Side-chain edits in a minibinder for an archaeal GINS protein

The target is a GINS family protein of the DNA replication complex from a Candidatus Aenigmatarchaeota archaeon, or possibly one domain of it.

Target sequence: MAEEETITFEYIREIQREEQKIHSLSKIPEDFFDKVKVYLRHKEHLSKRKKDVDASMEMRNIRRIIEDIFNRRETKIMEQAIISVRTGIIPENLTELEKEFFEAVIDFLKRQREITINRLFGIDNKKKDEEAEEQEIEFLEDAEDFIGIDLKKYGPYHKGDIVFIPKENAQLFIKTGKAKEIEGE

The site centers on the target's strand and loop segment from Glu144 to Lys153 and a helical stretch from Glu168 to Thr176. The binder is a 63-residue miniprotein that faces this surface with two helices.

Starting binder sequence: NNLSPEERRELIEFLERQIRNSKTMVAMLERFGDPNDPGDRRLKEFNEELIPVLEEMLREAQQ

The two are predicted to dock like this:
Amino acid sequence: MAEEETITFEYIREIQREEQKIHSLSKIPEDFFDKVKVYLRHKEHLSKRKKDVDASMEMRNIRRIIEDIFNRRETKIMEQAIISVRTGIIPENLTELEKEFFEAVIDFLKRQREITINRLFGIDNKKKDEEAEEQEIEFLEDAEDFIGIDLKKYGPYHKGDIVFIPKENAQLFIKTGKAKEIEGE
Amino acid sequence: NNLSPEERRELIEFLERQIRNSKTMVAMLERFGDPNDPGDRRLKEFNEELIPVLEEMLREAQQ
Repeated sequence: MAEEETITFEYIREIQREEQKIHSLSKIPEDFFDKVKVYLRHKEHLSKRKKDVDASMEMRNIRRIIEDIFNRRETKIMEQAIISVRTGIIPENLTELEKEFFEAVIDFLKRQREITINRLFGIDNKKKDEEAEEQEIEFLEDAEDFIGIDLKKYGPYHKGDIVFIPKENAQLFIKTGKAKEIEGE
Repeated sequence: NNLSPEERRELIEFLERQIRNSKTMVAMLERFGDPNDPGDRRLKEFNEELIPVLEEMLREAQQ
């Protein structure tokens, strides 16, 4: 693409206006915030050379607009994460840094749903699951990855692997001859 | 959605694998589980409830 895209005040205002107007994330350049950083440094440098009130007020206004864009996008990412946990739908127009944030929020929300699901089924495991009851086993054959009773991913594992997994899952592998219990005796 | 074609393929393969695994666990618990063992019951119920959730996720991933 163009090696240097010039960001103007008008462009920043346009981005703000779109973020204010639409409910979903608007499309912004991947390096938008990096380019805004460069823009602010140049404007600050020019403002110091002019040493007038108008330049100082302009800088303050620019910073406020940029912060507004960031705050609005942050809110939308949080809202979309709630939807994504339910539906699997991934929002469009995330930057790379925003994608990392989105994934972290998703992980947190999934853990909260695990806690709620355990409570809904009325299992005494809730009282024990705060110190997750796991069992140490040795696999006697290869095993594909699986979702444990705690909604976490386990594996894949290989013959001879010694691992900790939820007791309920471990007992099934032992009962079917795919793993053996490791005793502390 | 925002998944690359490769990421979508990986998600579909993962979901298909987990559906098979959960169905196998239910079948193994029906054949080899102890119906009086609360752990076996909880694991069977867990997987029975997980399967339709995974199947819905798979349908959405395939759109």

All structures and binding effects described here come from computational prediction, not from laboratory measurement. Each trial edits the best design so far, called the reference, and is compared with it.

1. With Q18F and D40E, the binder is predicted to end up binding far worse. In the reference, Gln18 of helix 1 hydrogen-bonds to the backbone of target Asp145 and Ile147 and to the Asp145 side chain, which phenylalanine cannot do. Asp40, in helix 2, forms a salt bridge with target Lys175, and glutamate keeps the charge but lengthens the reach. The variant cannot be placed reliably, so its contacts are unknown.

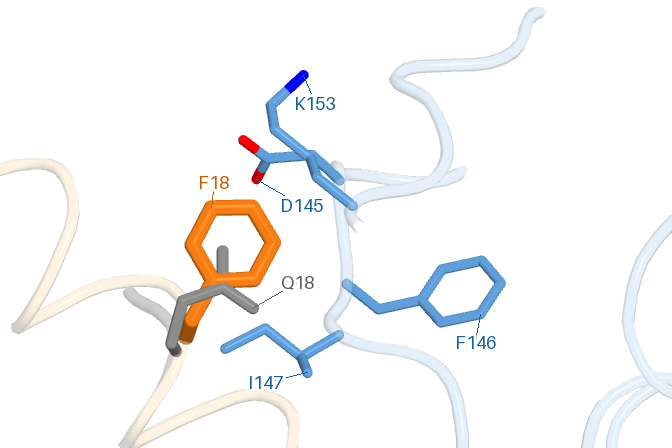
Q18F laid onto the reference pose near target Asp145, Phe146 and Ile147, with the old side chain gray, the new one orange and target residues blue. Here and below, any dashes link polar atoms that lie close in one sampled model; the text counts only contacts that most of the models share.

2. For the Q18R, D37N, E49Q variant, the computed result is a large loss, again without a dependable pose. Arginine can donate hydrogen bonds, but it is longer than Gln18 and lacks its acceptor oxygen. D37N removes the charge that pairs this loop residue with target Lys175, while Glu49 in helix 2 only grazes target Phe121.

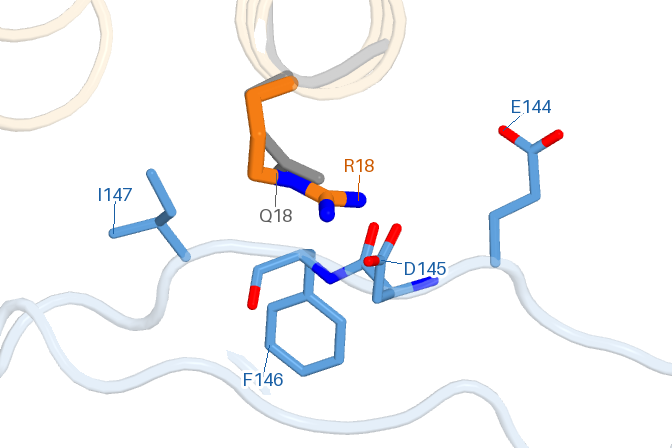
Q18R laid onto the reference pose beside target Glu144, Asp145, Phe146 and Ile147.

3. The L3F and L29F changes seem to hurt predicted binding. Position 3, in the N-terminal loop, has no lasting contact before or after. Leu29 in helix 1 rests against target Leu172, whereas Phe29 hardly reaches it, suggesting that the ring fits poorly. The binder shifts, bringing its Met28 against target Leu172 and its Val53 against target Ile117, without making up the loss.

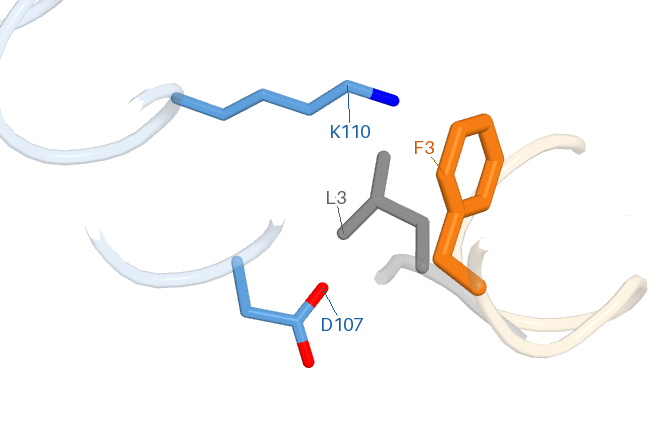
L3F near target Asp107 and Lys110, with the old binder laid onto the new pose.

4. Modelled with the target, the F46W, E60K variant appears to be a much weaker binder and has no trustworthy pose. Phe46 in helix 2 lies across target Ile147, Gly148, Ile149 and Leu151, where tryptophan may be too bulky. Glu60 makes no regular contact, which points toward position 46 without proving it responsible.

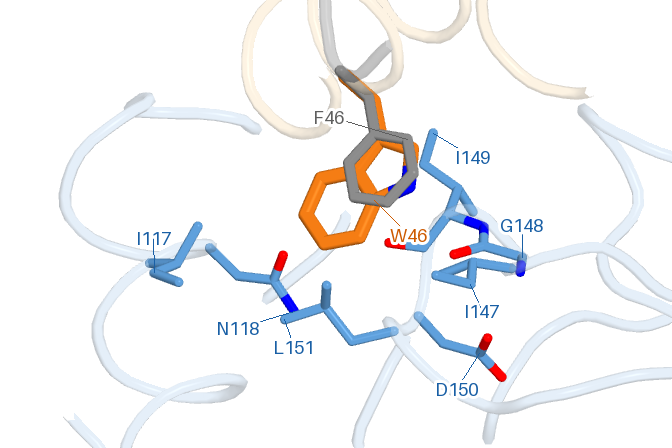
F46W laid onto the reference pose beside target Ile147 through Leu151.

5. When G39Y and F46M are introduced, predicted affinity falls sharply, and the binder's position is uncertain. Methionine is hydrophobic but lacks the flat face that Phe46 presents to the target. Gly39, in helix 2, just brushes target Glu168, and a tyrosine there might crowd the interface.

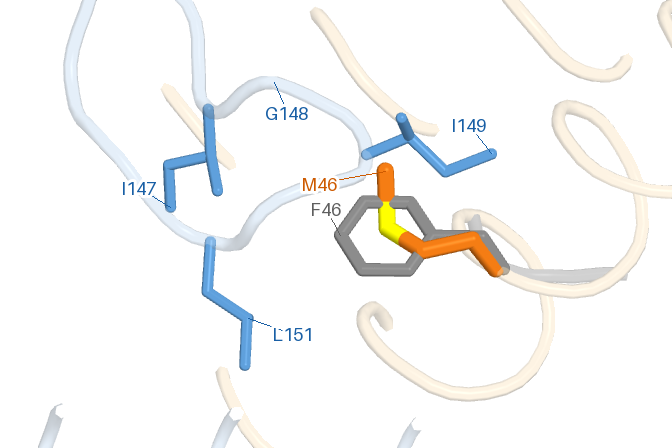
F46M laid onto the reference pose near target Ile147, Gly148, Ile149 and Leu151.

6. As for D40H and R42K, the binder is expected to bind far worse, and no credible complex emerges. Both edits alter helix 2 salt bridges: Asp40 pairs with target Lys175, and Arg42 with target Glu168. Histidine gives up the negative charge, and lysine, though positive, is shorter than arginine and offers different hydrogen-bond geometry.

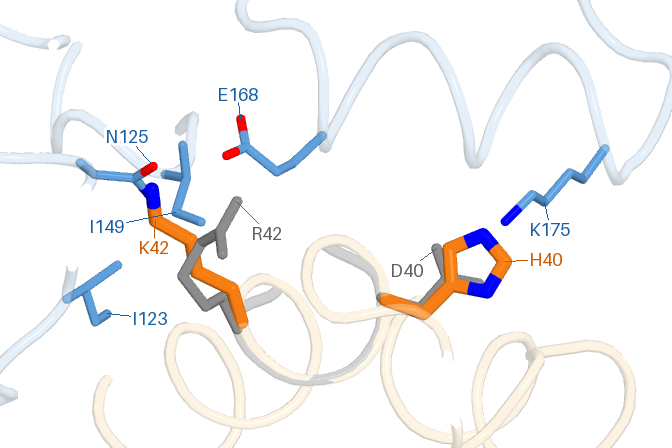
R42K and D40H laid onto the reference pose, with target Ile149, Glu168 and Lys175.

7. The N1D, L43M, L50Q variant gives a large predicted loss, with no reliable placement. Terminal Asn1 has no lasting contact, but in helix 2, Leu43 nestles among target Ile149, Glu168, Asn169 and Leu172, and Leu50 leans on target Ile147. Trading these leucines for flexible methionine and polar glutamine plausibly weakens the hydrophobic face.

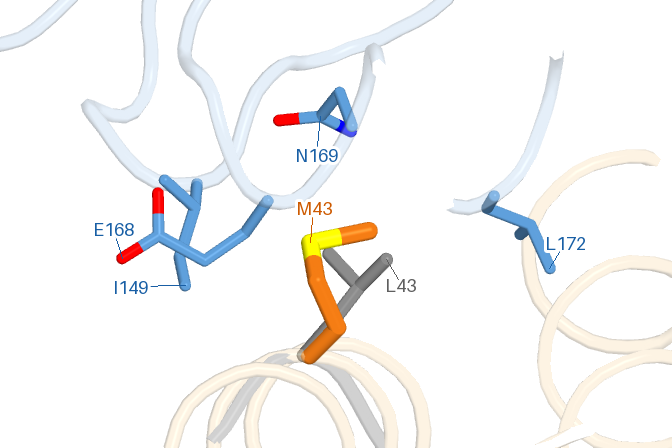
L43M laid onto the reference pose among target Ile149, Glu168, Asn169 and Leu172.

8. Together, N1H and Q18E seem to hurt predicted binding badly and leave the pose unresolved. With Asn1 making no regular contact, position 18 is the likelier cause. Glutamate has nearly the shape of glutamine, but it lacks the amide hydrogen-bond donor and would bring negative charge toward target Asp145.

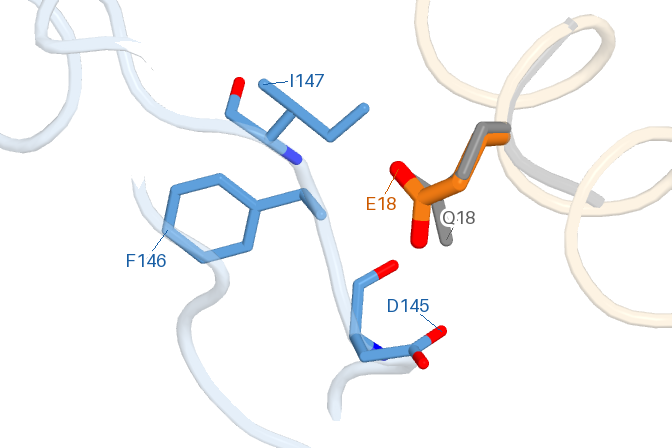
Q18E laid onto the reference pose beside target Asp145, Phe146 and Ile147.

9. In the modelled complex, the N2L, E7D, Q18E variant looks weaker than the reference. Positions 2 and 7 make no sustained contact in either design. Glu18 still touches target Ile147 and bonds to its backbone, but the bonds to target Asp145 give way to a probably repulsive meeting of like charges. Binder Arg17 also loses its packing against target Glu144. The contacts do not explain why this loss is milder than in trial 8.

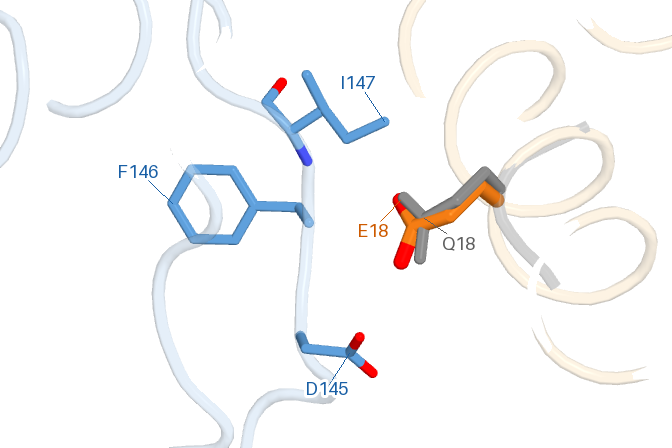
Q18E with target Asp145, Phe146 and Ile147, the old binder laid onto the new pose.

10. When M25F and L29T go into helix 1, predicted affinity rises. Met25 touches target Phe146 and Leu172, and Phe25 keeps these contacts while also reaching target Phe173. A rigid ring probably fills this aromatic patch better. The smaller Thr29 only skims target Leu172, but binder Met28 now settles against that residue. Both edits are carried forward in the new reference.

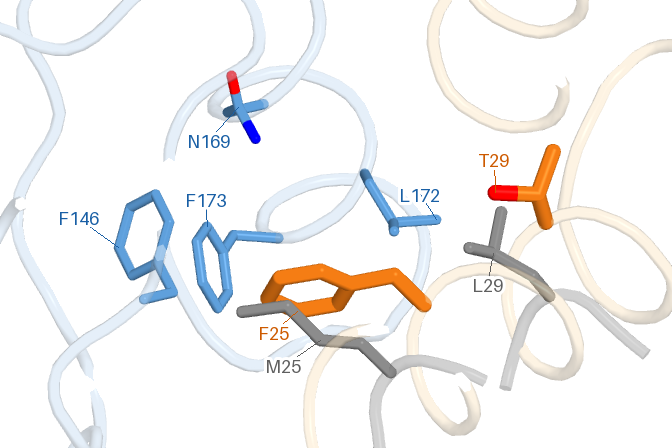
M25F and L29T beside target Phe146, Asn169, Leu172 and Phe173.

11. With N2K and L50F, the binder ends up binding worse in the prediction. In the present reference, Asn2 hydrogen-bonds to target His23 and Glu79, whereas Lys2 holds neither. Phe50 keeps the contact that Leu50 makes with target Ile147 and adds target Leu151, but the pose shifts. The extra hydrophobic contact apparently does not offset the lost bonds or the displacement.

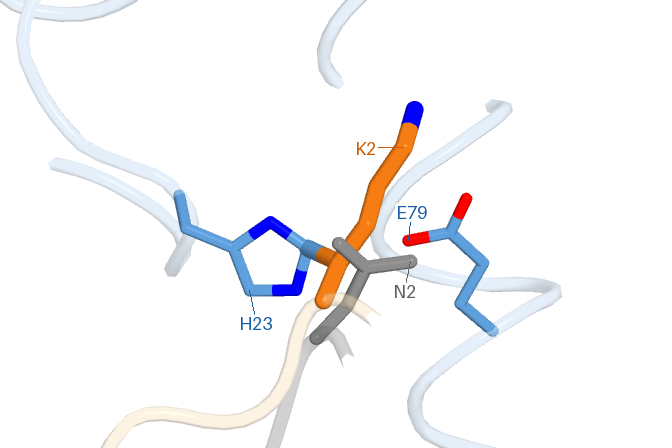
N2K with target His23 and Glu79.

12. For the Q18L, F46L variant, the computed outcome is a large loss and an uncertain pose. Leucine at 18 cannot reproduce the hydrogen bonds to target Asp145 and Ile147. At 46 it offers less surface than the ring that covers target Gly148, Ile149 and Leu151. Hydrophobicity alone may not suffice at either position.

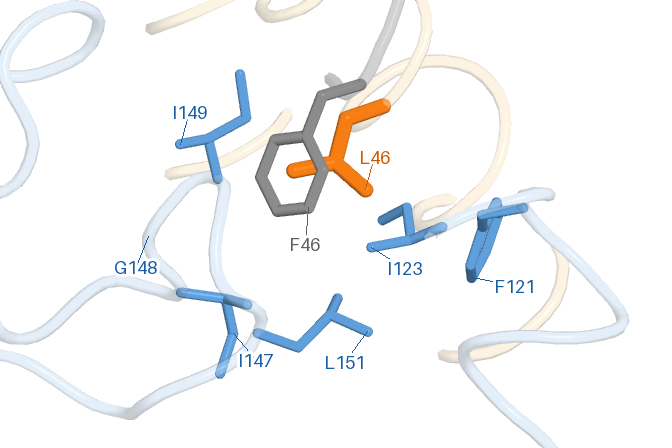
F46L near target Ile147, Gly148, Ile149 and Leu151.

13. The E7K, D40E and F46S changes seem to do great harm to predicted binding, and the binder cannot be located with confidence. Small, polar serine would leave the patch beneath Phe46 largely uncovered. The other edits lengthen the acid that pairs with target Lys175 and reverse the charge of Glu7, a helix 1 residue that only grazes target Gln80.

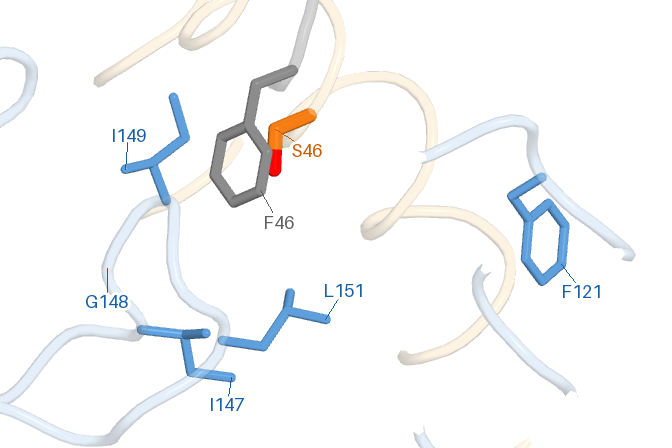
F46S near target Ile147, Gly148, Ile149 and Leu151.

14. The Q18N, F25M variant is modelled as a much weaker binder. Asparagine keeps the amide but seems too short, since Asn18 touches target Ile147 and makes none of the hydrogen bonds of Gln18. Restoring Met25 gives up target Phe173, in keeping with trial 10. The pose shifts, bringing binder Leu54 against target Ile147.

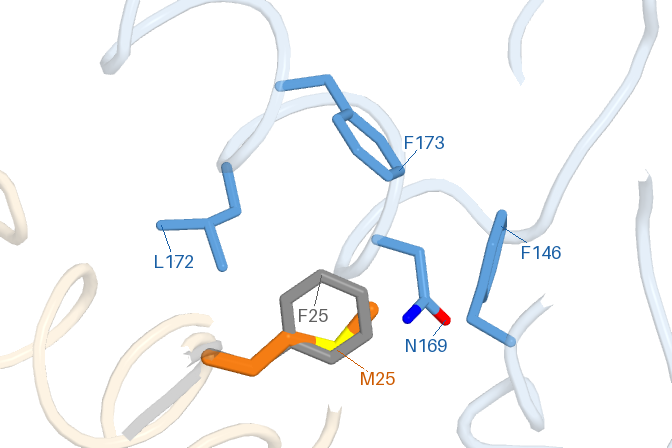
F25M with target Phe146, Leu172 and Phe173, the old binder laid onto the new pose.

15. Putting N47Y and V53E into helix 2 raises predicted affinity. Asn47 has no lasting contact, whereas the longer Tyr47 hydrogen-bonds to the backbone of target Ile147 and to target Asn169, plausibly tying the two parts of the site together. Val53 only brushes target Leu120, while Glu53 lies against target Phe121. Binder Asn21 also gains a hydrogen bond to target Glu144, and binder Thr29 closes onto target Leu172. This variant becomes the reference.

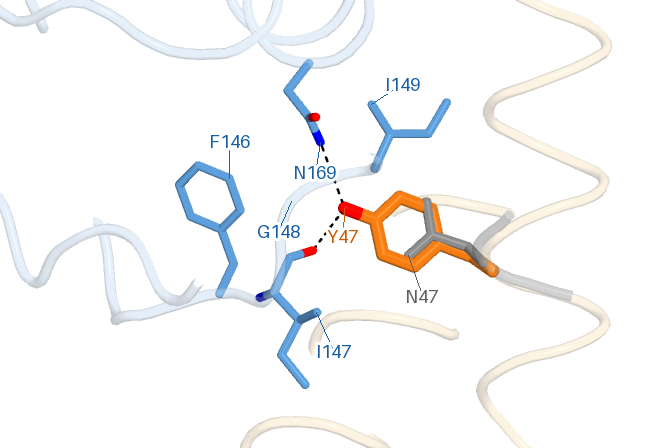
N47Y with target Phe146, Ile147, Gly148, Ile149 and Asn169.

16. As for F14M and D34S, the binder is predicted to bind worse. Phe14 in helix 1 rests against target Lys153, but Met14 makes only glancing contact with target Thr87, so the broad ring may matter. In the loop, Ser34 loses the faint contact of Asp34 with target Lys175. Binder Arg42 gains contact with target Ile149, while binder Leu3 leaves target Ile83.

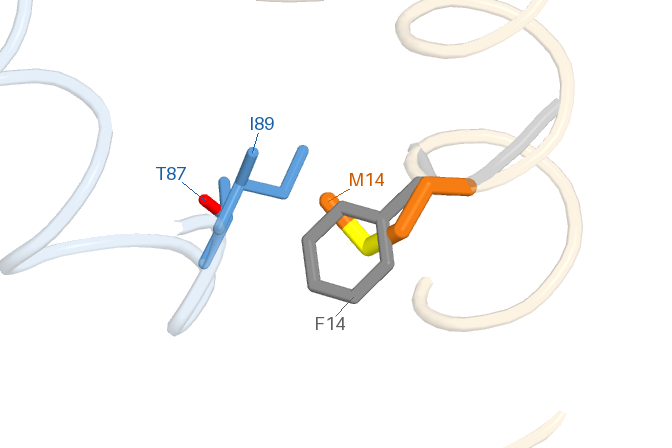
F14M near target Thr87 and Ile89, with the old binder laid onto the new pose.

17. The L11V, F32Y, L43F variant shows a large predicted loss. In helix 1, the shorter Val11 loses the contact of Leu11 with target Thr87, while Tyr32 stays on target Thr176. Phe43 has the same neighbors as Leu43, yet its bulk may disturb the fit. Binder Asn21, Thr29 and Asp37 lose their respective contacts with target Glu144, Leu172 and Lys175.

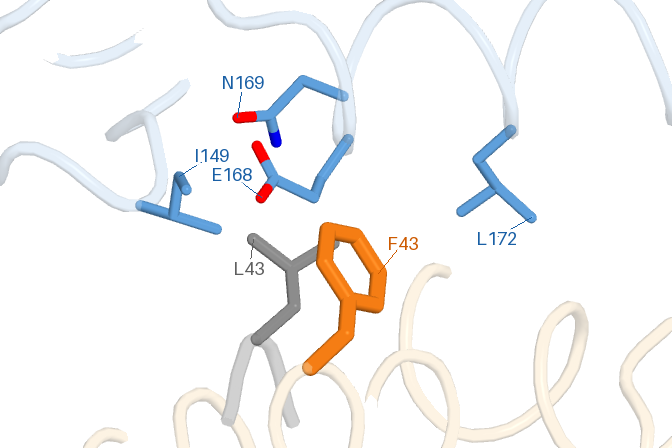
L43F among target Ile149, Glu168, Asn169 and Leu172.

18. The A27E, E49A and M57E changes seem to help predicted binding. Met57 in helix 2 has no regular partner, but Glu57 forms a salt bridge with target Arg86, a plausible source of the gain. Position 27 in helix 1 remains unengaged, and Ala49 gives up the contact of Glu49 with target Phe121. Binder Glu7 gains a hydrogen bond to the backbone of target Glu92, and binder Phe14 reaches target Ile147. All three edits are kept.

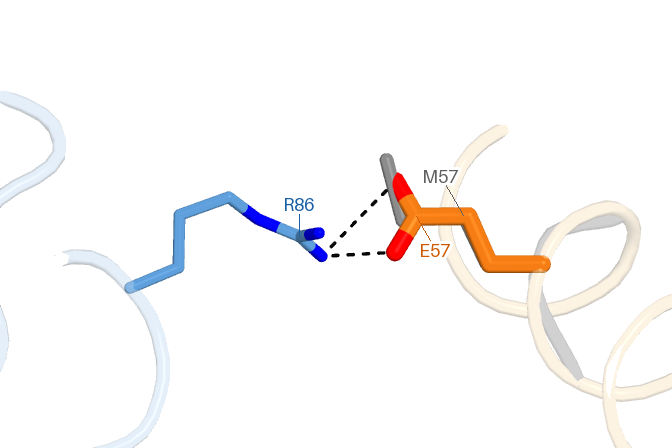
M57E with target Arg86, the old binder laid onto the new pose.

The best design overall is that of trial 18, carrying M25F, A27E, L29T, N47Y, E49A, V53E and M57E. It is predicted to bind far better than the starting design, and its interface is modelled with confidence.

Final binder sequence: NNLSPEERRELIEFLERQIRNSKTFVEMTERFGDPNDPGDRRLKEFYEALIPELEEELREAQQ

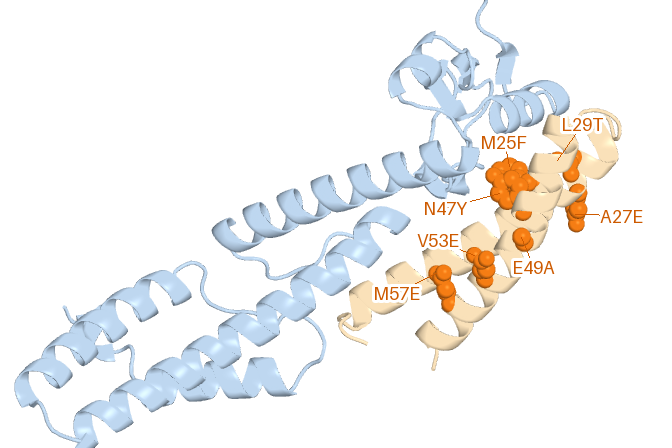
The final complex, with the target pale blue, the binder pale orange and side chains that differ from the start as orange spheres.

Because every trial combines edits, the lessons for individual positions are inferences. At the center of the site, the predictions favor glutamine at binder position 18, with the length and neutral amide to bond to target Asp145 and Ile147, and tyrosine at 47 to link target Ile147 and Asn169. Around these, they favor closely fitted hydrophobic side chains: phenylalanine at 25 against target Phe146, Leu172 and Phe173, phenylalanine at 46 over target Gly148, Ile149 and Leu151, phenylalanine at 14 against target Lys153, and leucine at 43 and 50.

At the rim, the favored design matches charges, with binder Asp37 and Asp40 facing target Lys175, binder Arg42 facing target Glu168, and binder Glu57 facing target Arg86. Binder Asn2 adds hydrogen bonding to target Glu79. The predictions argue against an acid at 18, added bulk at 29, 43 or 50, and replacing Gln18 or Phe46 even with a close chemical relative.